A polar glutamine, set among valine, leucine and alanine side chains, stands out at this largely helical site on Armadillo repeat-containing protein 1. The binder is a nanobody. All structures and binding outcomes here come from computation, not experiment.

Target sequence: MASAESDALAVVTQLKELASDPMNRRAIVQDQGCLPGLILFLDHSNPQVVYAALLAIRYLAECRANREKLKEELGMMVSLQKVLDQAAGVCVRTLC

Starting nanobody: DVQLQESGGGSVQAGGSLTLSCTASGLTSGINIGGWYRQAPGKERELIATILSSGNTIYKDSVQGRFIITRDNTGDNTKSTVTLQMNRLKPEDTAVYYCNTLDFTGYSRTWGQGTRVTVSS

Backbone model:
Amino acid sequence: MASAESDALAVVTQLKELASDPMNRRAIVQDQGCLPGLILFLDHSNPQVVYAALLAIRYLAECRANREKLKEELGMMVSLQKVLDQAAGVCVRTLC
Amino acid sequence: DVQLQESGGGSVQAGGSLTLSCTASGLTSGINIGGWYRQAPGKERELIATILSSGNTIYKDSVQGRFIITRDNTGDNTKSTVTLQMNRLKPEDTAVYYCNTLDFTGYSRTWGQGTRVTVSS
Repeated sequence: MASAESDALAVVTQLKELASDPMNRRAIVQDQGCLPGLILFLDHSNPQVVYAALLAIRYLAECRANREKLKEELGMMVSLQKVLDQAAGVCVRTLC
Repeated sequence: DVQLQESGGGSVQAGGSLTLSCTASGLTSGINIGGWYRQAPGKERELIATILSSGNTIYKDSVQGRFIITRDNTGDNTKSTVTLQMNRLKPEDTAVYYCNTLDFTGYSRTWGQGTRVTVSS
């Protein structure tokens, strides 16, 4: 039986894969549910889930038109800062 | 737990149309993503259409302009029906089609059982 943690990884990984295609990035950010979903996964206890969410956000930010909306999304910057603080002694790529 | 029931499919001649339907139940919120994948014999399963939480759609190039994904949520957001309208079908569209639902707040990814589509020339 899959655990909730393993299901969360599958969900965020599929969203990351969608974001990896440049053609999808505007649609994902403009959709009102996807960014709150990514923020949810940034607060996850499993580092693999957090890492996949960070990669998804990095892909979305590669589209310049998305950057203002990503910054303005309620909770995004707070959650990203928390992840950066948590990783202070660990090598984590800068995604913002 | 999210459960999916697929319907539709079958055989059609090239140029024809089919409609696939996928009803998800047990959703925990309105934050969900619906998708259709397909797998032709001997090939990898590929994502062909996605409908995002607020209704924005994404299509693979090979189906863009021919396939239309839509969704109808019930008023309590625990149930969602995703439909794939497939037009101007080609023999290359022959595959088993799978619906897929991501329930963000329930942390679940659920697959349908698979629906066979055969397009004859």

Numbering runs sequentially along each chain, not by an antibody scheme. The glutamine, target Q14, initially hydrogen-bonds to the binder's framework Y37 and to N100 and R109 in its CDR3 loop. CDR3 also covers target V11, L15 and F41, while CDR2 lies along target N24 to Q32. Each trial alters the baseline, the best design so far.

## Trial 1

What does T105I/R109E do in CDR3?

Result: Predicted binding is far weaker, and the model cannot place the binder reliably. In the baseline, binder R109 rests against target A10 and hydrogen-bonds to Q14, whereas binder T105 only grazes target L40. The charge reversal is therefore the likelier cause, though it is not isolated.

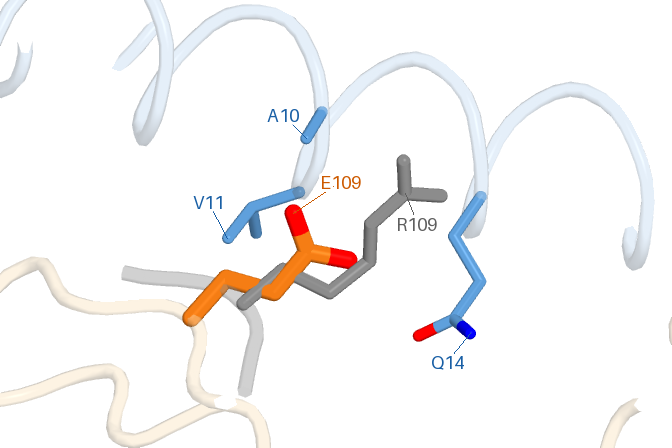
R109E beside target A10, V11 and Q14, with the old side chain gray, the new one orange and target residues blue. In every panel, a dashed line is a polar contact in that particular model; the text counts only contacts that most of the models share.

## Trial 2

How does S53T/S54N/R109E fare across CDR2 and CDR3?

Result: It underperforms badly in silico, leaving no dependable complex. The binder's original serines make backbone hydrogen bonds to target D31, and serine 54 also bonds to the target's Q32 backbone. R109E recurs, which strengthens suspicion of glutamate there without clearing the CDR2 changes.

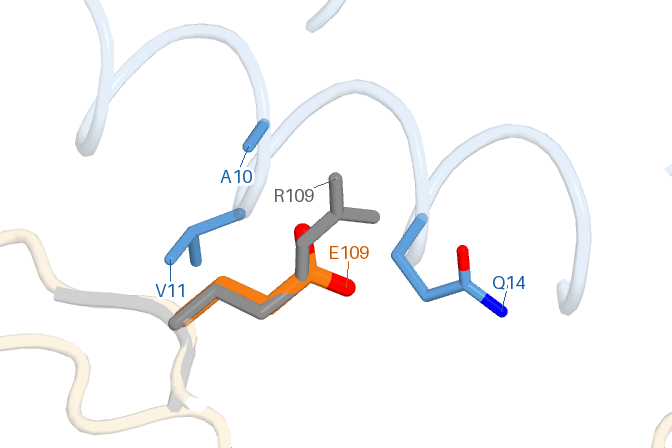
R109E with target A10, V11 and Q14.

## Trial 3

What follows from L102R/R109Y in CDR3?

Result: Predicted binding is about the same, so the baseline stays. The binder docks differently, however. Its L102 originally lies against target V11 and Q14; the new arginine instead bonds to the backbone of target D31 and Q32 and forms a salt bridge with E73, close to the like-charged K69. Binder Y109 hydrogen-bonds to target K69 and E73.

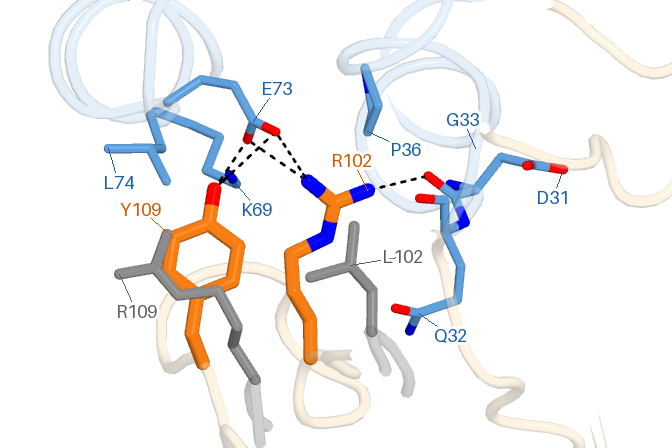
L102R/R109Y near target D31, Q32, K69 and E73, with the old binder laid onto the new pose.

## Trial 4

What happens when S53D/S108D adds acids to CDR2 and CDR3?

Result: The design is far less likely to bind, by the model, and has no trustworthy placement. Binder S53 bonds through its backbone to target D31, and binder S108 brushes target D7 and V11. Each new aspartate would thus face another aspartate, suggesting repulsion.

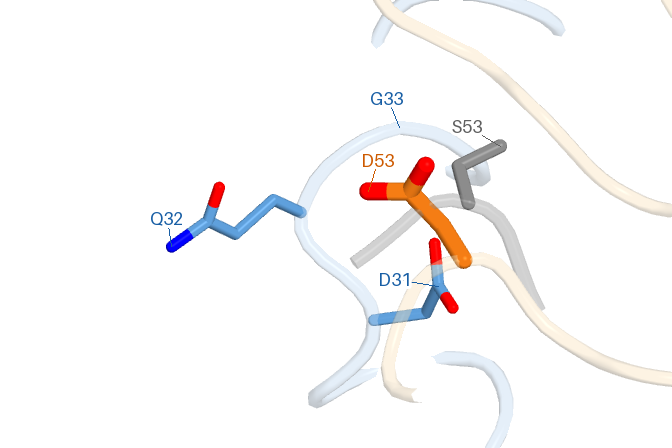
S53D beside target D31, Q32 and G33.

## Trial 5

How does I33R/S53G, in CDR1 and CDR2, compare?

Result: Predicted binding is much weaker, with no settled arrangement. Binder I33 lightly touches target L15 and C34, a nonpolar setting that probably suits arginine poorly. Glycine may also loosen the binder backbone that bonds to target D31.

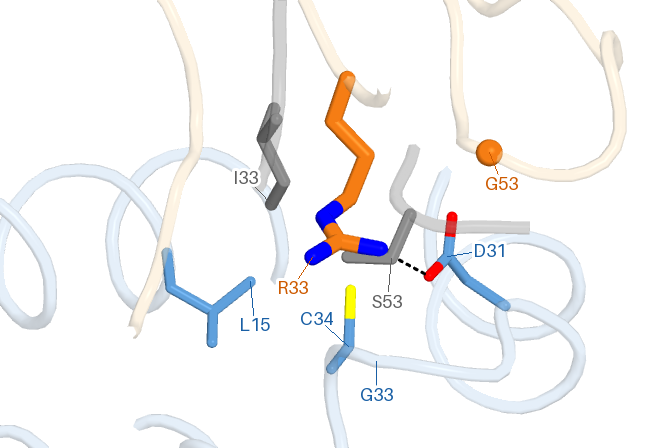
I33R/S53G with target L15, D31, G33 and C34.

## Trial 6

What is the effect of L52R/Y107S in CDR2 and CDR3?

Result: The variant heavily underperforms in silico, and its docking is uncertain. Binder L52 normally nestles against target A27, I28 and D31, and binder Y107 against target A8, L40, F41 and H44. A charge in the first patch or a small polar group in the second could disrupt that packing.

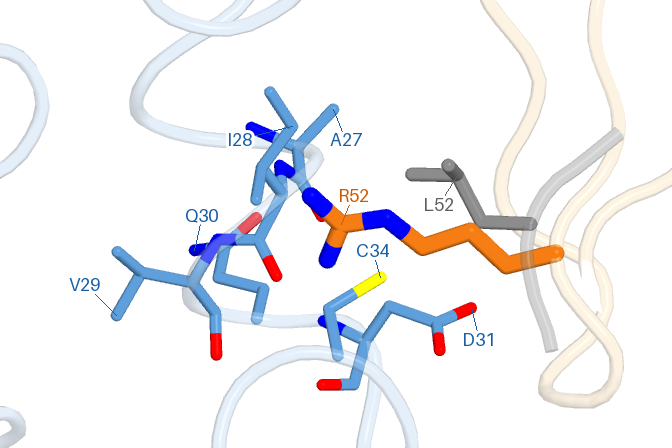
L52R laid onto the earlier design's pose, near target A27, I28, D31 and C34.

## Trial 7

Where does T105I/S108R in CDR3 leave the design?

Result: Predicted binding is stronger, and this becomes the baseline. Binder R108 forms a salt bridge with target D7, which serine hardly reaches, and binder F104 gains contact with target F41. Binder I105, like threonine, only skims target L40. The charge pair seems the best explanation, although both changes arrive together.

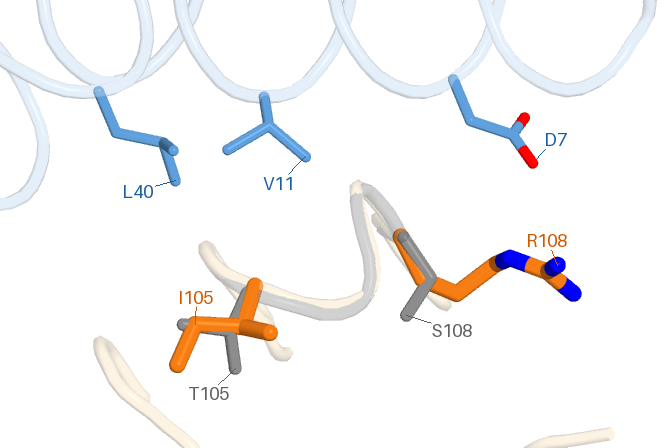
T105I/S108R with target D7, V11 and L40.

## Trial 8

How does G30K/F104L/R109E play out in CDR1 and CDR3?

Result: By the model, binding is far less likely, and no reliable complex emerges. Binder G30 has no steady partner, while binder F104 covers target V11, L15, G37 and F41. Leucine offers less surface, but R109E again removes an arginine that bonds to target Q14 and remains a leading suspect.

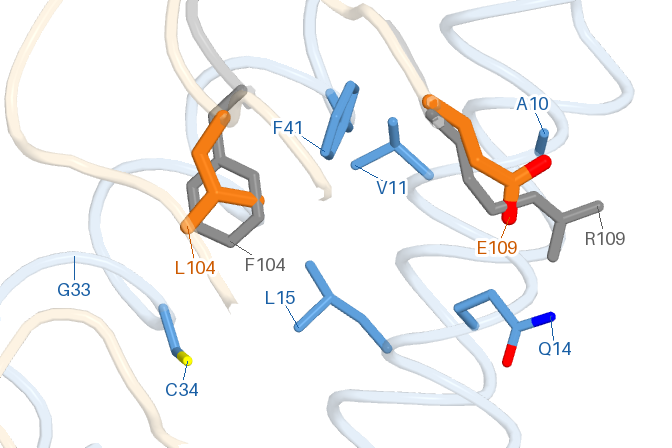
F104L/R109E near target A10, V11, Q14, L15 and F41.

## Trial 9

What comes of G55H/N100I in CDR2 and CDR3?

Result: Predicted binding is far weaker, with the binder's position unresolved. Isoleucine's side chain cannot reproduce the hydrogen bond from binder N100 to target Q14. Histidine might also crowd the loop where binder G55 just reaches target D31.

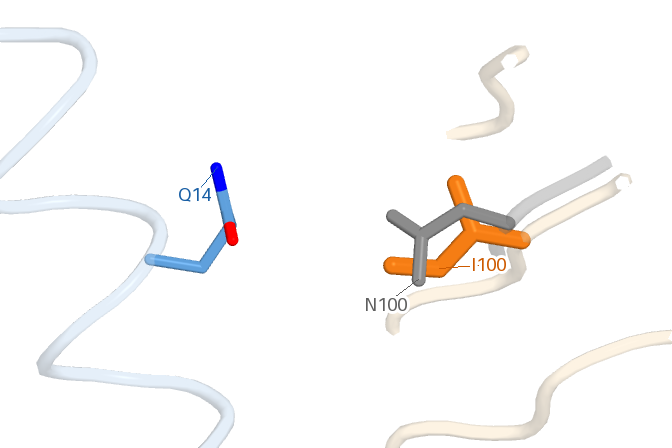
N100I beside target Q14.

## Trial 10

What does S53T/Y107G do, adding a methyl to CDR2 and removing a ring from CDR3?

Result: It performs about equally in silico and is not kept. Binder T53 retains the backbone bond to target D31 and adds hydrogen bonds to D31 and the G33 backbone. Binder G107 trades tyrosine's packing for a backbone-to-backbone bond with target A8. Binder R108 settles against target D7, but binder F104 loses target F41. Gains and losses may cancel.

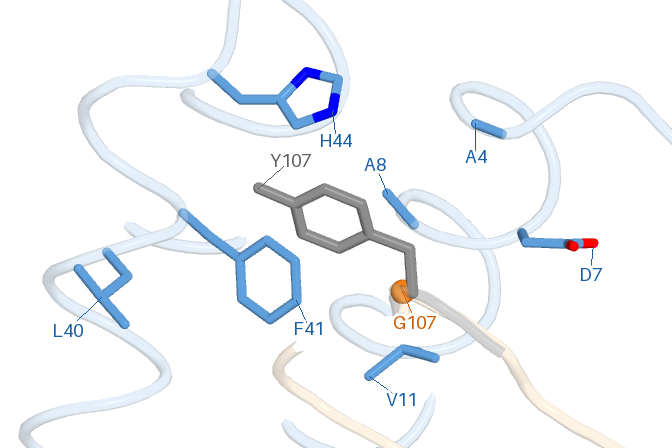
Y107G with target A8, L40, F41 and H44.

## Trial 11

How does the same threonine fare in S53T/F104L?

Result: This pair outperforms the baseline in silico and replaces it. Binder T53 again adds bonds to target D31 and G33. In CDR3, L104 only brushes the target patch around V11, L15 and F41, and binder Y107 loses its packing against target L40. The added bonds plausibly outweigh the lighter packing, but neither change is tested alone.

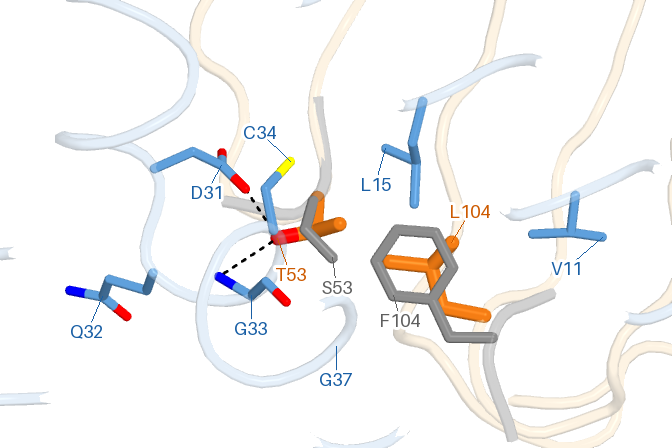
S53T/F104L near target V11, L15, D31 and G33.

## Trial 12

What happens with L52I/Y107N in CDR2 and CDR3?

Result: The model finds binding much less likely and offers no credible placement. Isoleucine branches nearer the backbone and may fit poorly where binder L52 meets target A27, I28, D31 and C34. Asparagine also removes the binder's ring from target A8, F41 and H44, though trial 10 suggests that loss can be tolerated.

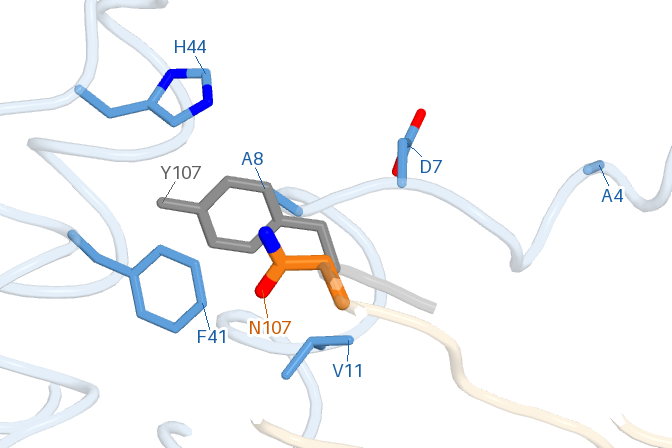
Y107N beside target A8, F41 and H44.

## Trial 13

How does N56S/N100Q/L102Y, in CDR2 and CDR3, compare?

Result: It underperforms severely in silico, without a well-defined complex. Binder N100 bonds to target Q14, and binder L102 sits against target V11 and Q14, so larger side chains may overcrowd the glutamine. Binder N56 is peripheral, only grazing target A27, Q30 and D31.

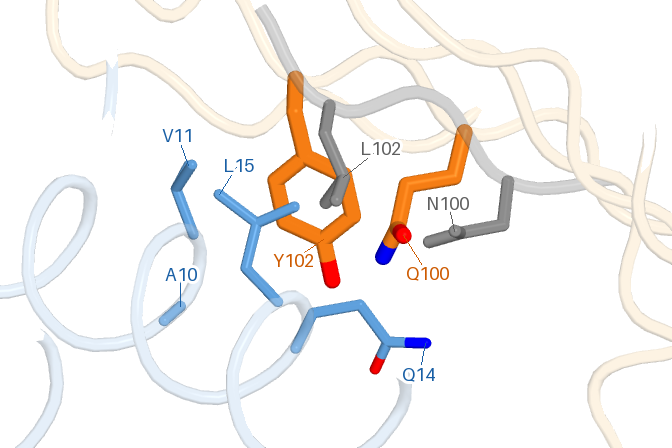
N100Q/L102Y with target A10, V11, Q14 and L15.

## Trial 14

What does T50N/S54K/I58N do within CDR2?

Result: Predicted binding is weaker. Binder K54 keeps the backbone bond to target D31 but loses serine's side-chain bonds to D31 and the Q32 backbone, despite bringing a complementary charge. Binder N58 gives up isoleucine's packing against target N24 and A27. A new bond from binder N50 to target N24, and contact between binder I33 and target L18, apparently do not compensate.

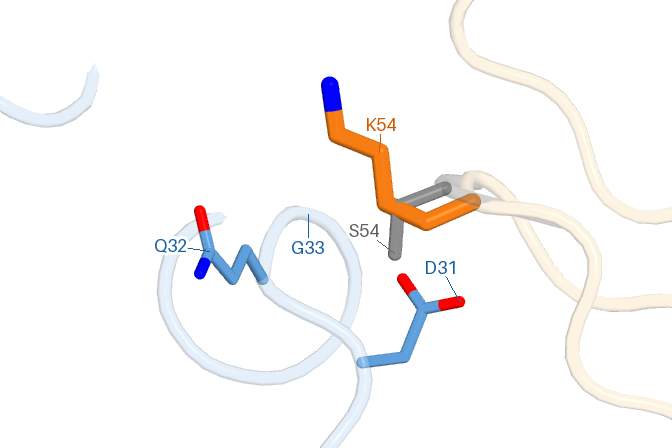
S54K beside target D31, Q32 and G33.

## Trial 15

What follows from L52V/Y107K in CDR2 and CDR3?

Result: Binding is far less likely, by the model, and the docking is unreliable. Valine may be too short to fill leucine's place against target I28 and C34, while lysine brings charge toward target A8 and F41. As in trials 6 and 12, the two positions' effects cannot be separated.

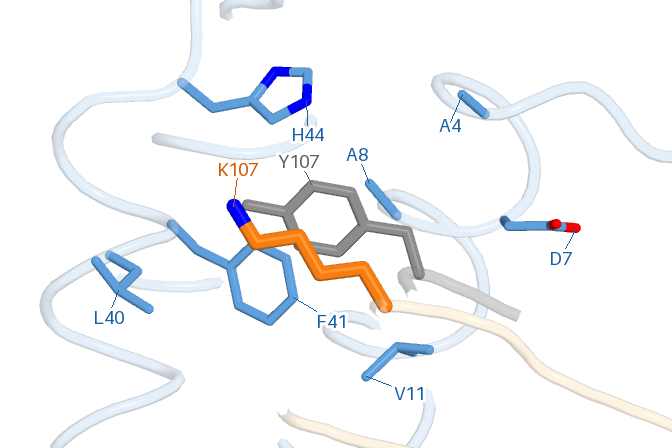
Y107K near target D7, A8, F41 and H44.

## Trial 16

How does CDR3 respond to D103L/Y107F/R109G?

Result: Predicted binding is much weaker, with no convincing placement. Binder D103 hardly meets target V11, and phenylalanine preserves the ring at 107. Losing binder R109's hydrogen bond to target Q14 is thus the most plausible cause.

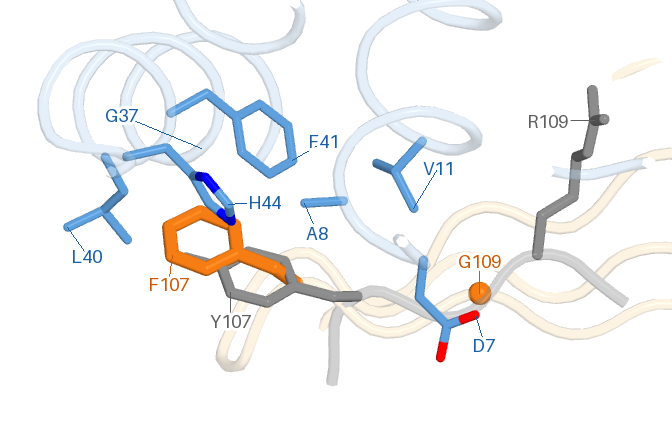
Y107F/R109G with target A8, V11, F41 and H44.

## Trial 17

What is the effect of I58L/G106L/Y107G in CDR2 and CDR3?

Result: The design outperforms the baseline in silico and is carried forward. Binder L58 keeps contact with target N24 and exchanges A27 for the larger hydrophobic L18 and I28; binder L52 also leaves target A27. Binder G107 again bonds to the target's A8 backbone, while binder L106 has no steady partner. Better CDR2 packing may contribute, but the credit cannot be divided.

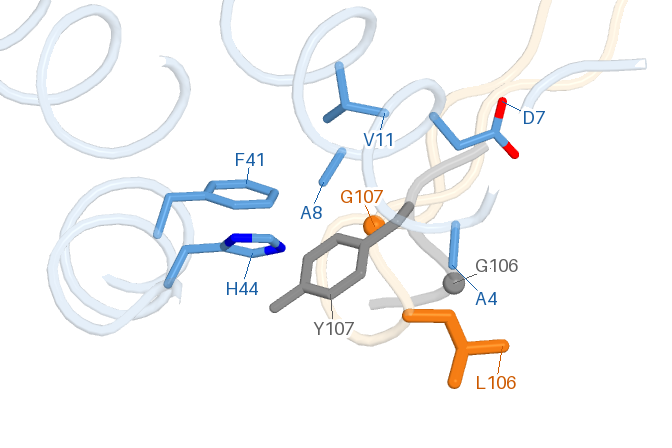
G106L/Y107G near target A4, D7, A8 and F41.

## Trial 18

Where does L102V/R109E in CDR3 lead?

Result: Predicted binding is weaker, so the baseline stands. Binder V102 still meets target V11 but no longer Q14. Binder E109 loses the bond to target Q14 and sits near the like-charged D7. Binder Y37's packing and N100's hydrogen bond to that glutamine also vanish, suggesting that these contacts depend on one another.

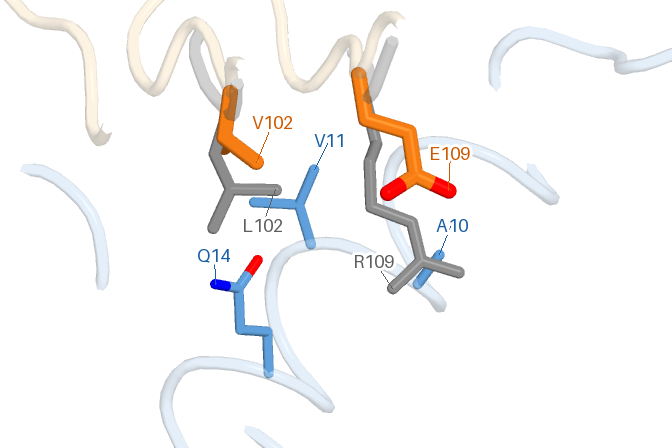
L102V/R109E beside target A10, V11 and Q14.

## What the target wants

The best design comes from trial 17 and carries S53T/I58L/F104L/T105I/G106L/Y107G/S108R. It far outperforms the start in silico, though its modelled interface is only moderately confident.

Final nanobody: DVQLQESGGGSVQAGGSLTLSCTASGLTSGINIGGWYRQAPGKERELIATILTSGNTLYKDSVQGRFIITRDNTGDNTKSTVTLQMNRLKPEDTAVYYCNTLDLILGRRTWGQGTRVTVSS

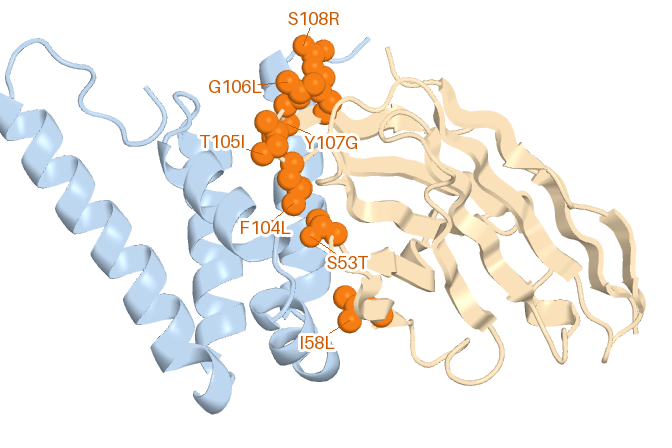
The whole final complex, with the target pale blue, the binder pale orange and side chains that differ from the start as orange spheres.

The predictions favor surrounding target Q14 with hydrogen-bonding partners, binder Y37, N100 and R109, with L102 packed alongside. At the target's D31 to G33, they favor small hydroxyl side chains, binder T53 and S54. Leucines at binder 52 and 58 suit the hydrophobic surface of target L18, I28 and C34. Arginine at binder 108 can pair with target D7, although that salt bridge is not among the final design's main contacts. Aromatic rings at binder 104 and 107 appear dispensable, with glycine at 107 bonding to the target's A8 backbone.

Because every trial combines changes, the cautions are inferences. The predictions disfavor acids at binder 53, 108 and 109, near the target's aspartates, as well as charge in the hydrophobic patches, substitutes for binder L52, and changes that disturb the network around target Q14.